An arginine sits in a surface loop of the target, a protein-tyrosine-phosphatase from Gammaproteobacteria, offering a binder both a charged tip for hydrogen bonds and a long stem to lean against.

The target sequence is: MPSGGHGGRVRNTVSRVFNHILVVCTGNICRSPMAEALLRARLGRRVRQVASAGTGALVGFPADPLAVEVAAEHGLDLSAHRARQVALPLLSSADLILTLDQSHSDWLNRHYPQLRGRVHKLLRWCGNADVQDPYQRPRAAFVQAFTDIEAGVEDWLQRL

The starting minibinder, 63 residues long, is: MSEKMKKAIKEFKEYLKENKLDGFDPKKDIDHIRKTFKLFLHVFRGKPENTEEYFEEFLKSVQ

Here is the predicted structure of the unmutated complex.
Amino acid sequence: MPSGGHGGRVRNTVSRVFNHILVVCTGNICRSPMAEALLRARLGRRVRQVASAGTGALVGFPADPLAVEVAAEHGLDLSAHRARQVALPLLSSADLILTLDQSHSDWLNRHYPQLRGRVHKLLRWCGNADVQDPYQRPRAAFVQAFTDIEAGVEDWLQRL
Amino acid sequence: MSEKMKKAIKEFKEYLKENKLDGFDPKKDIDHIRKTFKLFLHVFRGKPENTEEYFEEFLKSVQ
């Protein structure tokens, strides 16, 4: 450990350009909770907060049991997640808004055109593809959604 | 103002136009424009350490 040669105190801290990232899907129980948890785990202290919300949220509902199960297989705990509706205060506080598919981006751009420069698809760097909605579909759909989410997160990590 | 900063400000103005934001009054919603500017610099233009200084120069340029 260095002596007082560093001035006797460490004043360098990691400066965060991004404090808040918001992930948006429709119901906020399947795709966005998985993406939120993965982003939070991979970014750690590089960002202050990662959150998620829905354009037509099942407000107050926990994450879909299959989302919980698939996320848990990757070491991610969704048990505290409760769905919440997109609202202007939440959107305005976000430095980056990541959407799971084009319909979410279109909805946000229509209702909040001032946010267009901060809304981007999670899969922007993966051909700007959509993460398919796994709701009410077999477990394999949730596995595929998680795989796609993982690819998008990895690409965003290179840019954040 | 450096050439790097001048280029970044010019490119941000084009980014605003591309996103149909060139009609927004920066003074009316400065917090939104600041967030958009910071995101633009870090994701698209190389993550400069003094983002706030760049933003202040952008604001001067649109007075």

That arginine is target R118, and binder H32, K35 and L39 meet it from helix 2. Farther along this helix, H42, V43 and F44 cover a largely hydrophobic surface that includes target F18, W125 and W156. From binder helix 1, Y15 hydrogen-bonds to target H120 and the backbone of target G117.

All structures here are computed, as is every verdict on whether binding rises, falls or holds; nothing is measured. Each variant is made from the baseline, meaning the best design so far, and compared with it.

## Variant 1: position 38

For binding to the target, K to F at position 38 is predicted to be detrimental. The lysine, on helix 2, only brushes target V17 and F18, and the phenylalanine merely grazes V17. The mutation probably leaves a greasy ring with little to bury itself against.

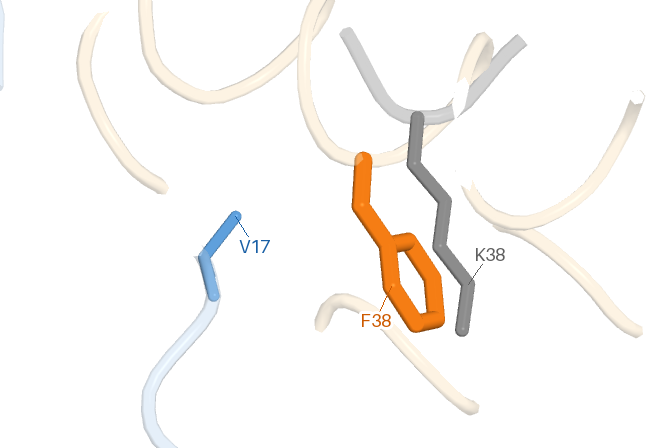
K to F at position 38 is shown near target V17, with the old side chain gray, the new one orange and target residues blue. The close-ups each come from a single predicted structure, whose polar contacts are dashed; the description keeps to bonds found in a majority of the models.

## Variant 2: position 39

If L to R at position 39 is tested, it is expected to come out far behind the baseline. The leucine nestles against target F18, L96 and R118, while the arginine variant cannot be placed reliably. A positive charge plausibly suits neither the hydrophobic residues nor the target's own arginine.

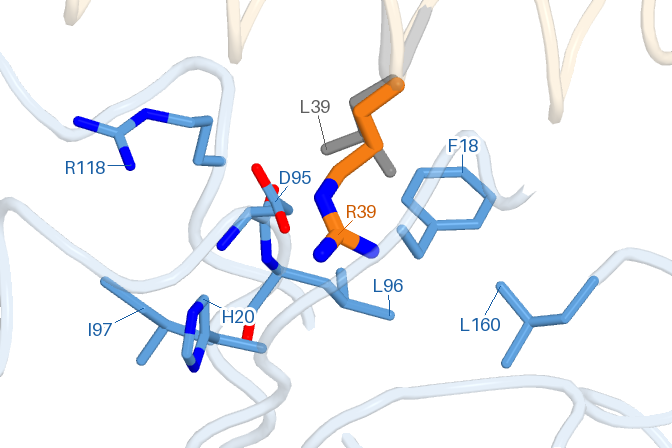
L to R at position 39 is overlaid on the earlier pose, near target F18, L96 and R118.

## Variant 3: position 35

Applied to the baseline, K to T at position 35 disfavors predicted binding. The lysine lies against target D95 and R118; with threonine, the binder's placement is uncertain. A short, branched side chain may lack the reach, and it offers no charge to complement the aspartate.

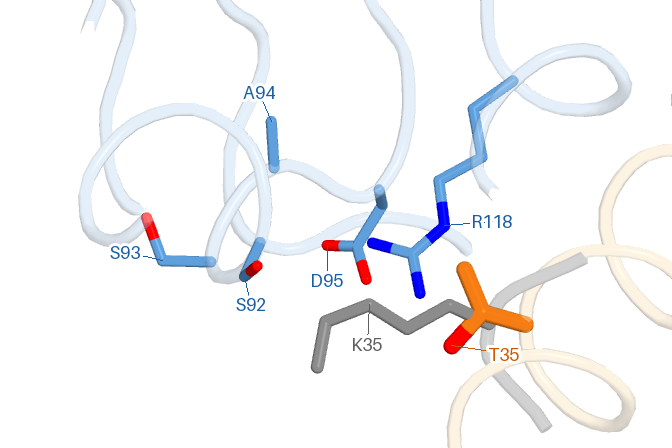
K to T at position 35 appears with target S93, D95 and R118.

## Variant 4: positions 19, 35 and 38

The computed effect of N to T at position 19, K to N at position 35 and K to L at position 38 is strongly negative. In the baseline, binder N19, on helix 1, touches target R116, binder K35 meets target D95 and R118, and binder K38 is peripheral. No dependable complex emerges, and the blame cannot be divided among the mutations.

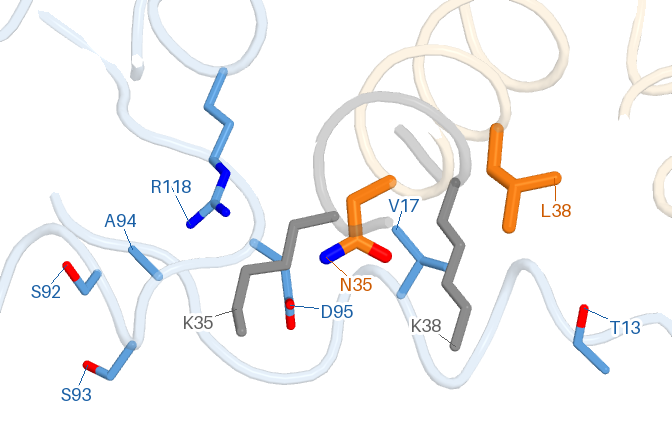
K to N at position 35 and K to L at position 38 appear with target V17, D95 and R118.

## Variant 5: position 36

Note that T to D at position 36 is expected to weaken the complex. The threonine, on helix 2, rests on target G117, and the aspartate variant has no trustworthy placement. Lying against glycine means approaching the backbone closely, which may be costly for a carboxylate that prefers water.

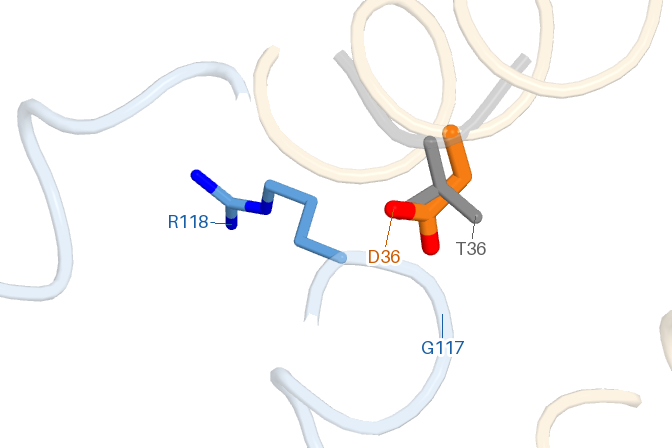
T to D at position 36 is drawn beside target G117 and R118.

## Variant 6: position 47

For binding, K to G at position 47 is predicted to be highly detrimental. This loop lysine touches target R159, and with glycine the model settles on no clear arrangement. The lost contact may matter less than the flexibility that glycine adds to the loop.

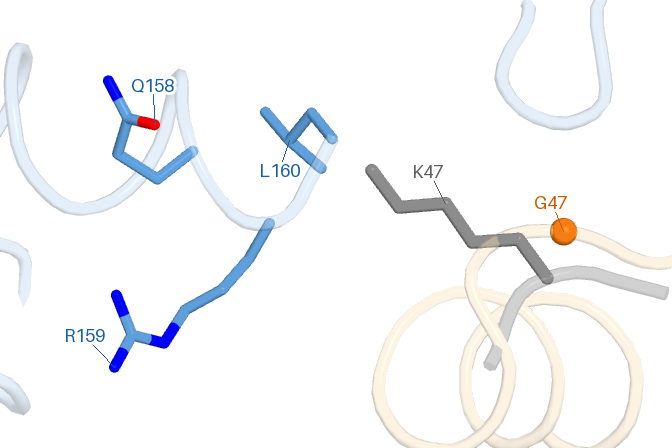
K to G at position 47 is overlaid on the earlier pose, near target Q158, R159 and L160.

## Variant 7: position 20

If tested, K to R at position 20 is expected to come out about level with the baseline. The loop lysine skims target R116, whereas arginine presses against it, bringing like charges together. Binder H32 also gains contact with target S92 but loses target L115 and its hydrogen bond to the target Q114 backbone. Gains and losses may cancel, and the mutation is not kept.

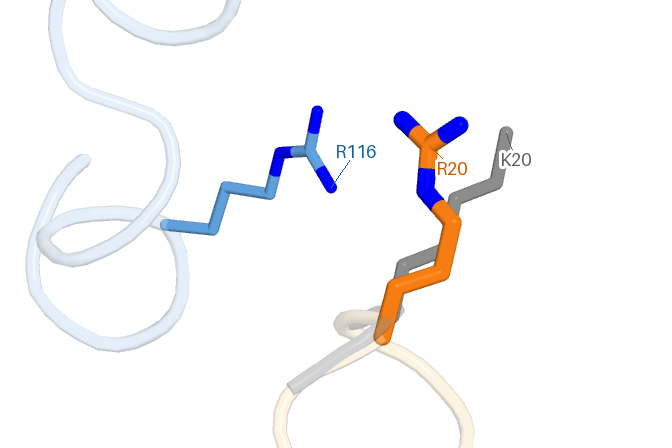
K to R at position 20 is drawn beside target R116.

## Variant 8: positions 24, 35 and 44

Applied together, F to Y at position 24, K to L at position 35 and F to L at position 44 strongly disfavor modelled binding. Binder F24, in a loop, has no steady partner, but binder F44 lies against target H120, R124 and W125. Losing that ring or the lysine could be responsible, though there is no reliable structure to consult.

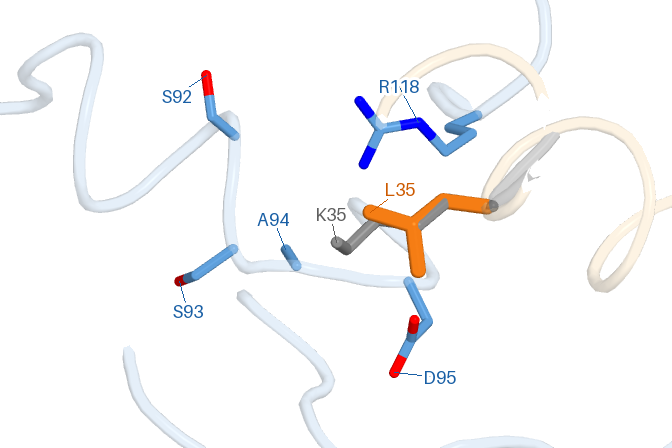
K to L at position 35 is overlaid on the earlier pose, near target D95 and R118.

## Variant 9: positions 19, 32 and 35

The predicted effect of N to D at position 19, H to E at position 32 and K to I at position 35 is negative. Binder H32 hydrogen-bonds to target R118 and the Q114 backbone, and the variant's contacts are unresolved. Acids near target R116 and R118 look attractive, but any benefit fails to carry this combination.

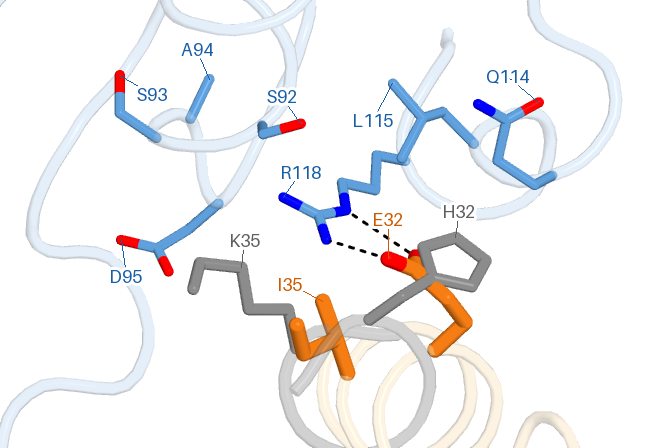
H to E at position 32 and K to I at position 35 appear with target D95, Q114 and R118.

## Variant 10: position 35

K to Q at position 35 is expected to weaken the complex. Glutamine keeps much of lysine's length, yet the variant finds no convincing fit against target D95 and R118. This suggests that the positive charge matters as well as the reach.

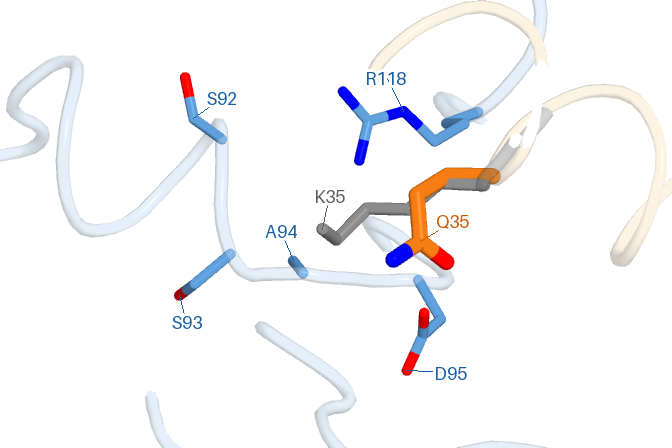
K to Q at position 35 appears with target S93, D95 and R118.

## Variant 11: position 39

For binding to the target, L to E at position 39 is predicted to be roughly neutral. The binder adopts a different pose, in which glutamate gives up leucine's contacts with target F18 and L96, touches target G117 and forms a salt bridge with target R118. Charge pairing seems to repay the lost hydrophobic contact, and the baseline keeps its leucine.

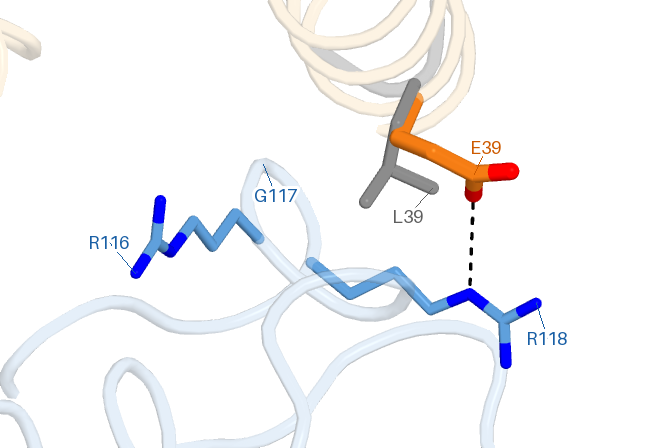
L to E at position 39 appears near target R116, G117 and R118, with the old binder laid onto the new pose.

## Variant 12: position 48

If P to S at position 48 is tested, it is expected to come out ahead of the baseline. The loop proline has no steady target contact, and serine only grazes target V17. Meanwhile, binder H42 gains a hydrogen bond to the backbone of target R159, and binder K47 loses touch with that residue. Removing proline's constraint may let the region settle differently. This variant becomes the baseline.

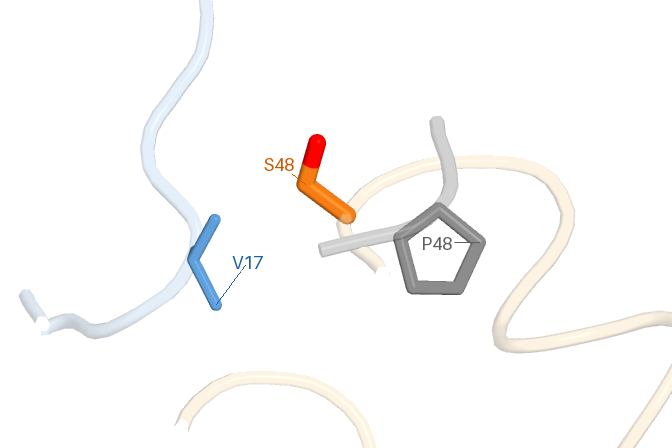
P to S at position 48 is drawn near target V17.

## Variant 13: positions 24, 38 and 42

Applied to the new baseline, F to L at position 24, K to E at position 38 and H to K at position 42 disfavor predicted binding. Position 24 loses a faint contact with target Q114, and position 38 loses the hydrogen bond its lysine now makes to the target V17 backbone. Position 42 keeps target F18 and L160 but lets go of V17 and the R159 backbone. Together these losses may outweigh a new salt bridge between binder K35 and target D95.

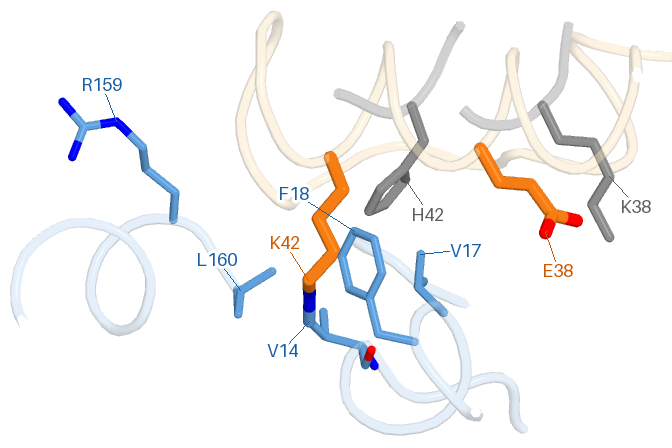
H to K at position 42 and K to E at position 38 appear with target V17, F18, R159 and L160.

## Variant 14: position 11

The computed effect of E to D at position 11 on binding is positive. Neither acid, on helix 1, makes steady contact with the target, so the contacts do not explain the gain. The mutation is carried forward.

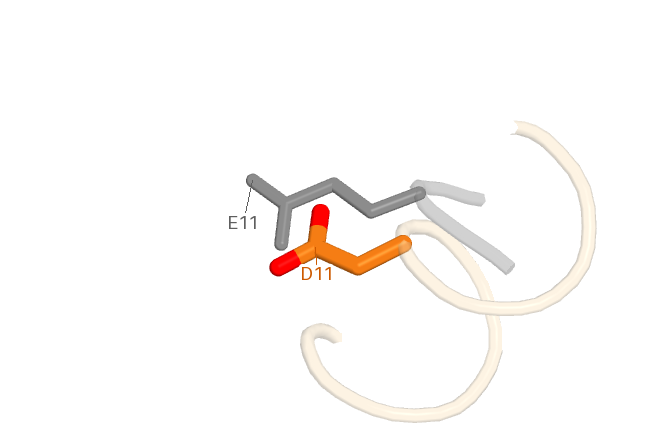
E to D at position 11 is shown with no target residue close enough to draw.

## Variant 15: position 39

Note that L to F at position 39 is expected to weaken the complex. The ring keeps target F18 and L96 and reaches H120 and W156, but leaves R118. Binder V43 loses target W156, while binder K35 gains a salt bridge to target D95. The bulkier side chain may be making its contacts at a neighbor's expense.

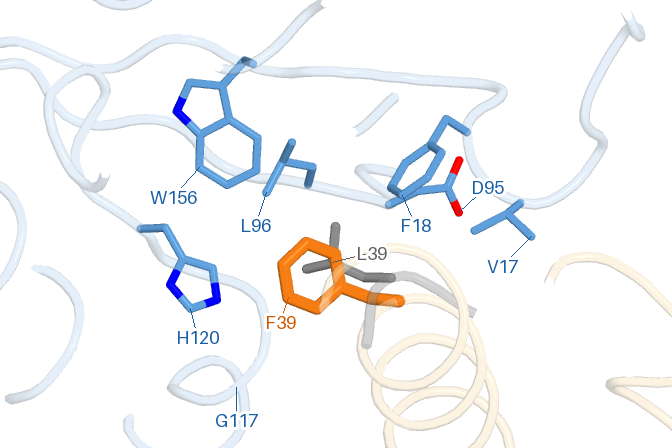
L to F at position 39 is drawn among target F18, L96, H120 and W156.

## Variant 16: position 32

For binding, H to S at position 32 is predicted to be beneficial. Serine preserves the hydrogen bond to target R118 while dropping histidine's contacts with target Q114 and L115, and binder V43 loses a contact with target F18. A small polar residue may serve the arginine with less crowding. The serine joins the baseline.

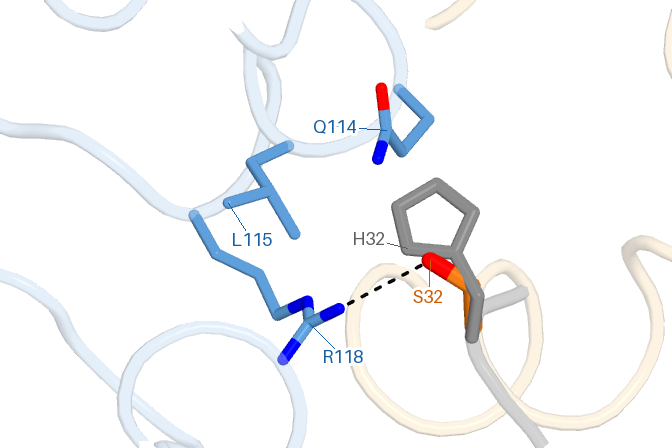
H to S at position 32 appears with target Q114, L115 and R118.

## Variant 17: positions 19, 26 and 42

If tested together, N to Y at position 19, P to I at position 26 and H to K at position 42 are expected to come out ahead of the baseline. Where asparagine touches only target R116, tyrosine also covers G117 and H120 and hydrogen-bonds to R124. Loop position 26 has no steady contact either way. Position 42 retains target V17, F18 and L160 but loses its hydrogen bonds to the R159 and L160 backbone.

Elsewhere, binder F24 settles onto target P113 and Q114, and binder V43 reaches target R159. The tyrosine is a tempting explanation, but no variant isolates it. All three mutations are carried forward.

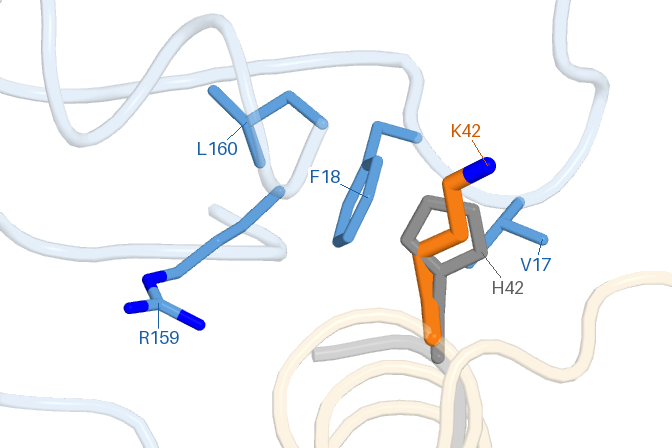
H to K at position 42 appears with target V17, F18, R159 and L160.

## Variant 18: positions 35, 38 and 42

Applied to this baseline, K to H at position 35, K to L at position 38 and K to W at position 42 strongly disfavor modelled binding. Binder K35 now lies against target S93, D95 and R118, while the other two lysines sit near target V17. The variant cannot be positioned with confidence, leaving lost charge and added bulk both possible causes.

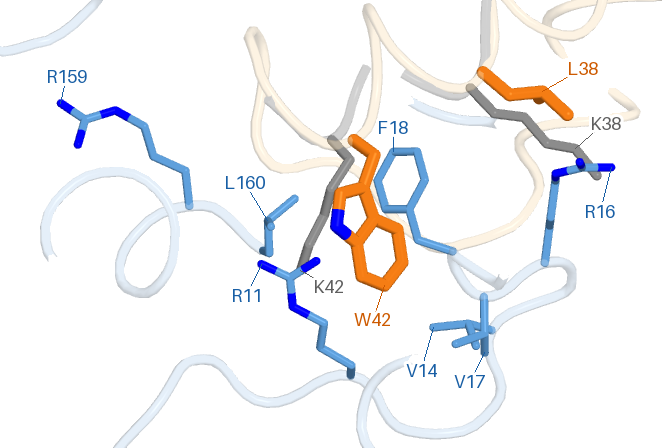
K to W at position 42 and K to L at position 38 appear with target V17, F18 and L160.

## Variant 19: position 35

The predicted effect of K to E at position 35 on binding is strongly negative. No reliable arrangement replaces lysine's contacts with target S93, D95 and R118. Repulsion from that aspartate would explain why reversing the charge costs more than removing it with threonine or glutamine, although those variants come from an earlier baseline.

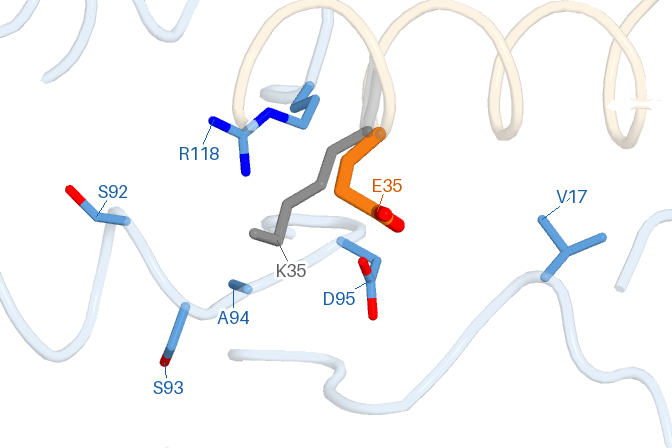
K to E at position 35 is overlaid on the earlier pose, near target S93, D95 and R118.

## What this target wants

The best design is variant 17, which is predicted to bind far better than the start. It carries D11, Y19, I26, S32, K42 and S48, and its interface is modelled with confidence.

Its sequence is: MSEKMKKAIKDFKEYLKEYKLDGFDIKKDIDSIRKTFKLFLKVFRGKSENTEEYFEEFLKSVQ

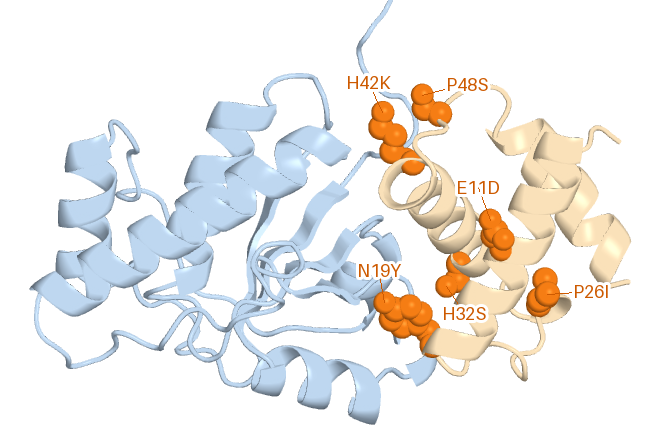
The whole final complex shows the target in pale blue and the binder in pale orange, with side chains that differ from the start as orange spheres.

The predictions favor a helix that surrounds target R118 with a small hydrogen-bonding residue at position 32, lysine at 35, threonine at 36 and leucine at 39. Farther along, binder K42 lies against target V17, F18 and L160, while hydrophobic binder V43 and F44 cover the surface around target W125. Aromatic side chains complete the interface: binder Y15 and Y19 combine packing with hydrogen bonds around target G117, H120 and R124, and binder F24 meets target P113 and Q114. Serine at 48 and aspartate at 11 are also favored, despite little or no direct contact.

The predictions argue against replacing binder K35, especially with an acid, and against arginine or phenylalanine at 39, aspartate at 36, phenylalanine at 38 and glycine at 47. They also suggest that fit matters more than size, since a larger residue at 39 reaches more of the target and fares worse, while a smaller one at 32 reaches less and fares better.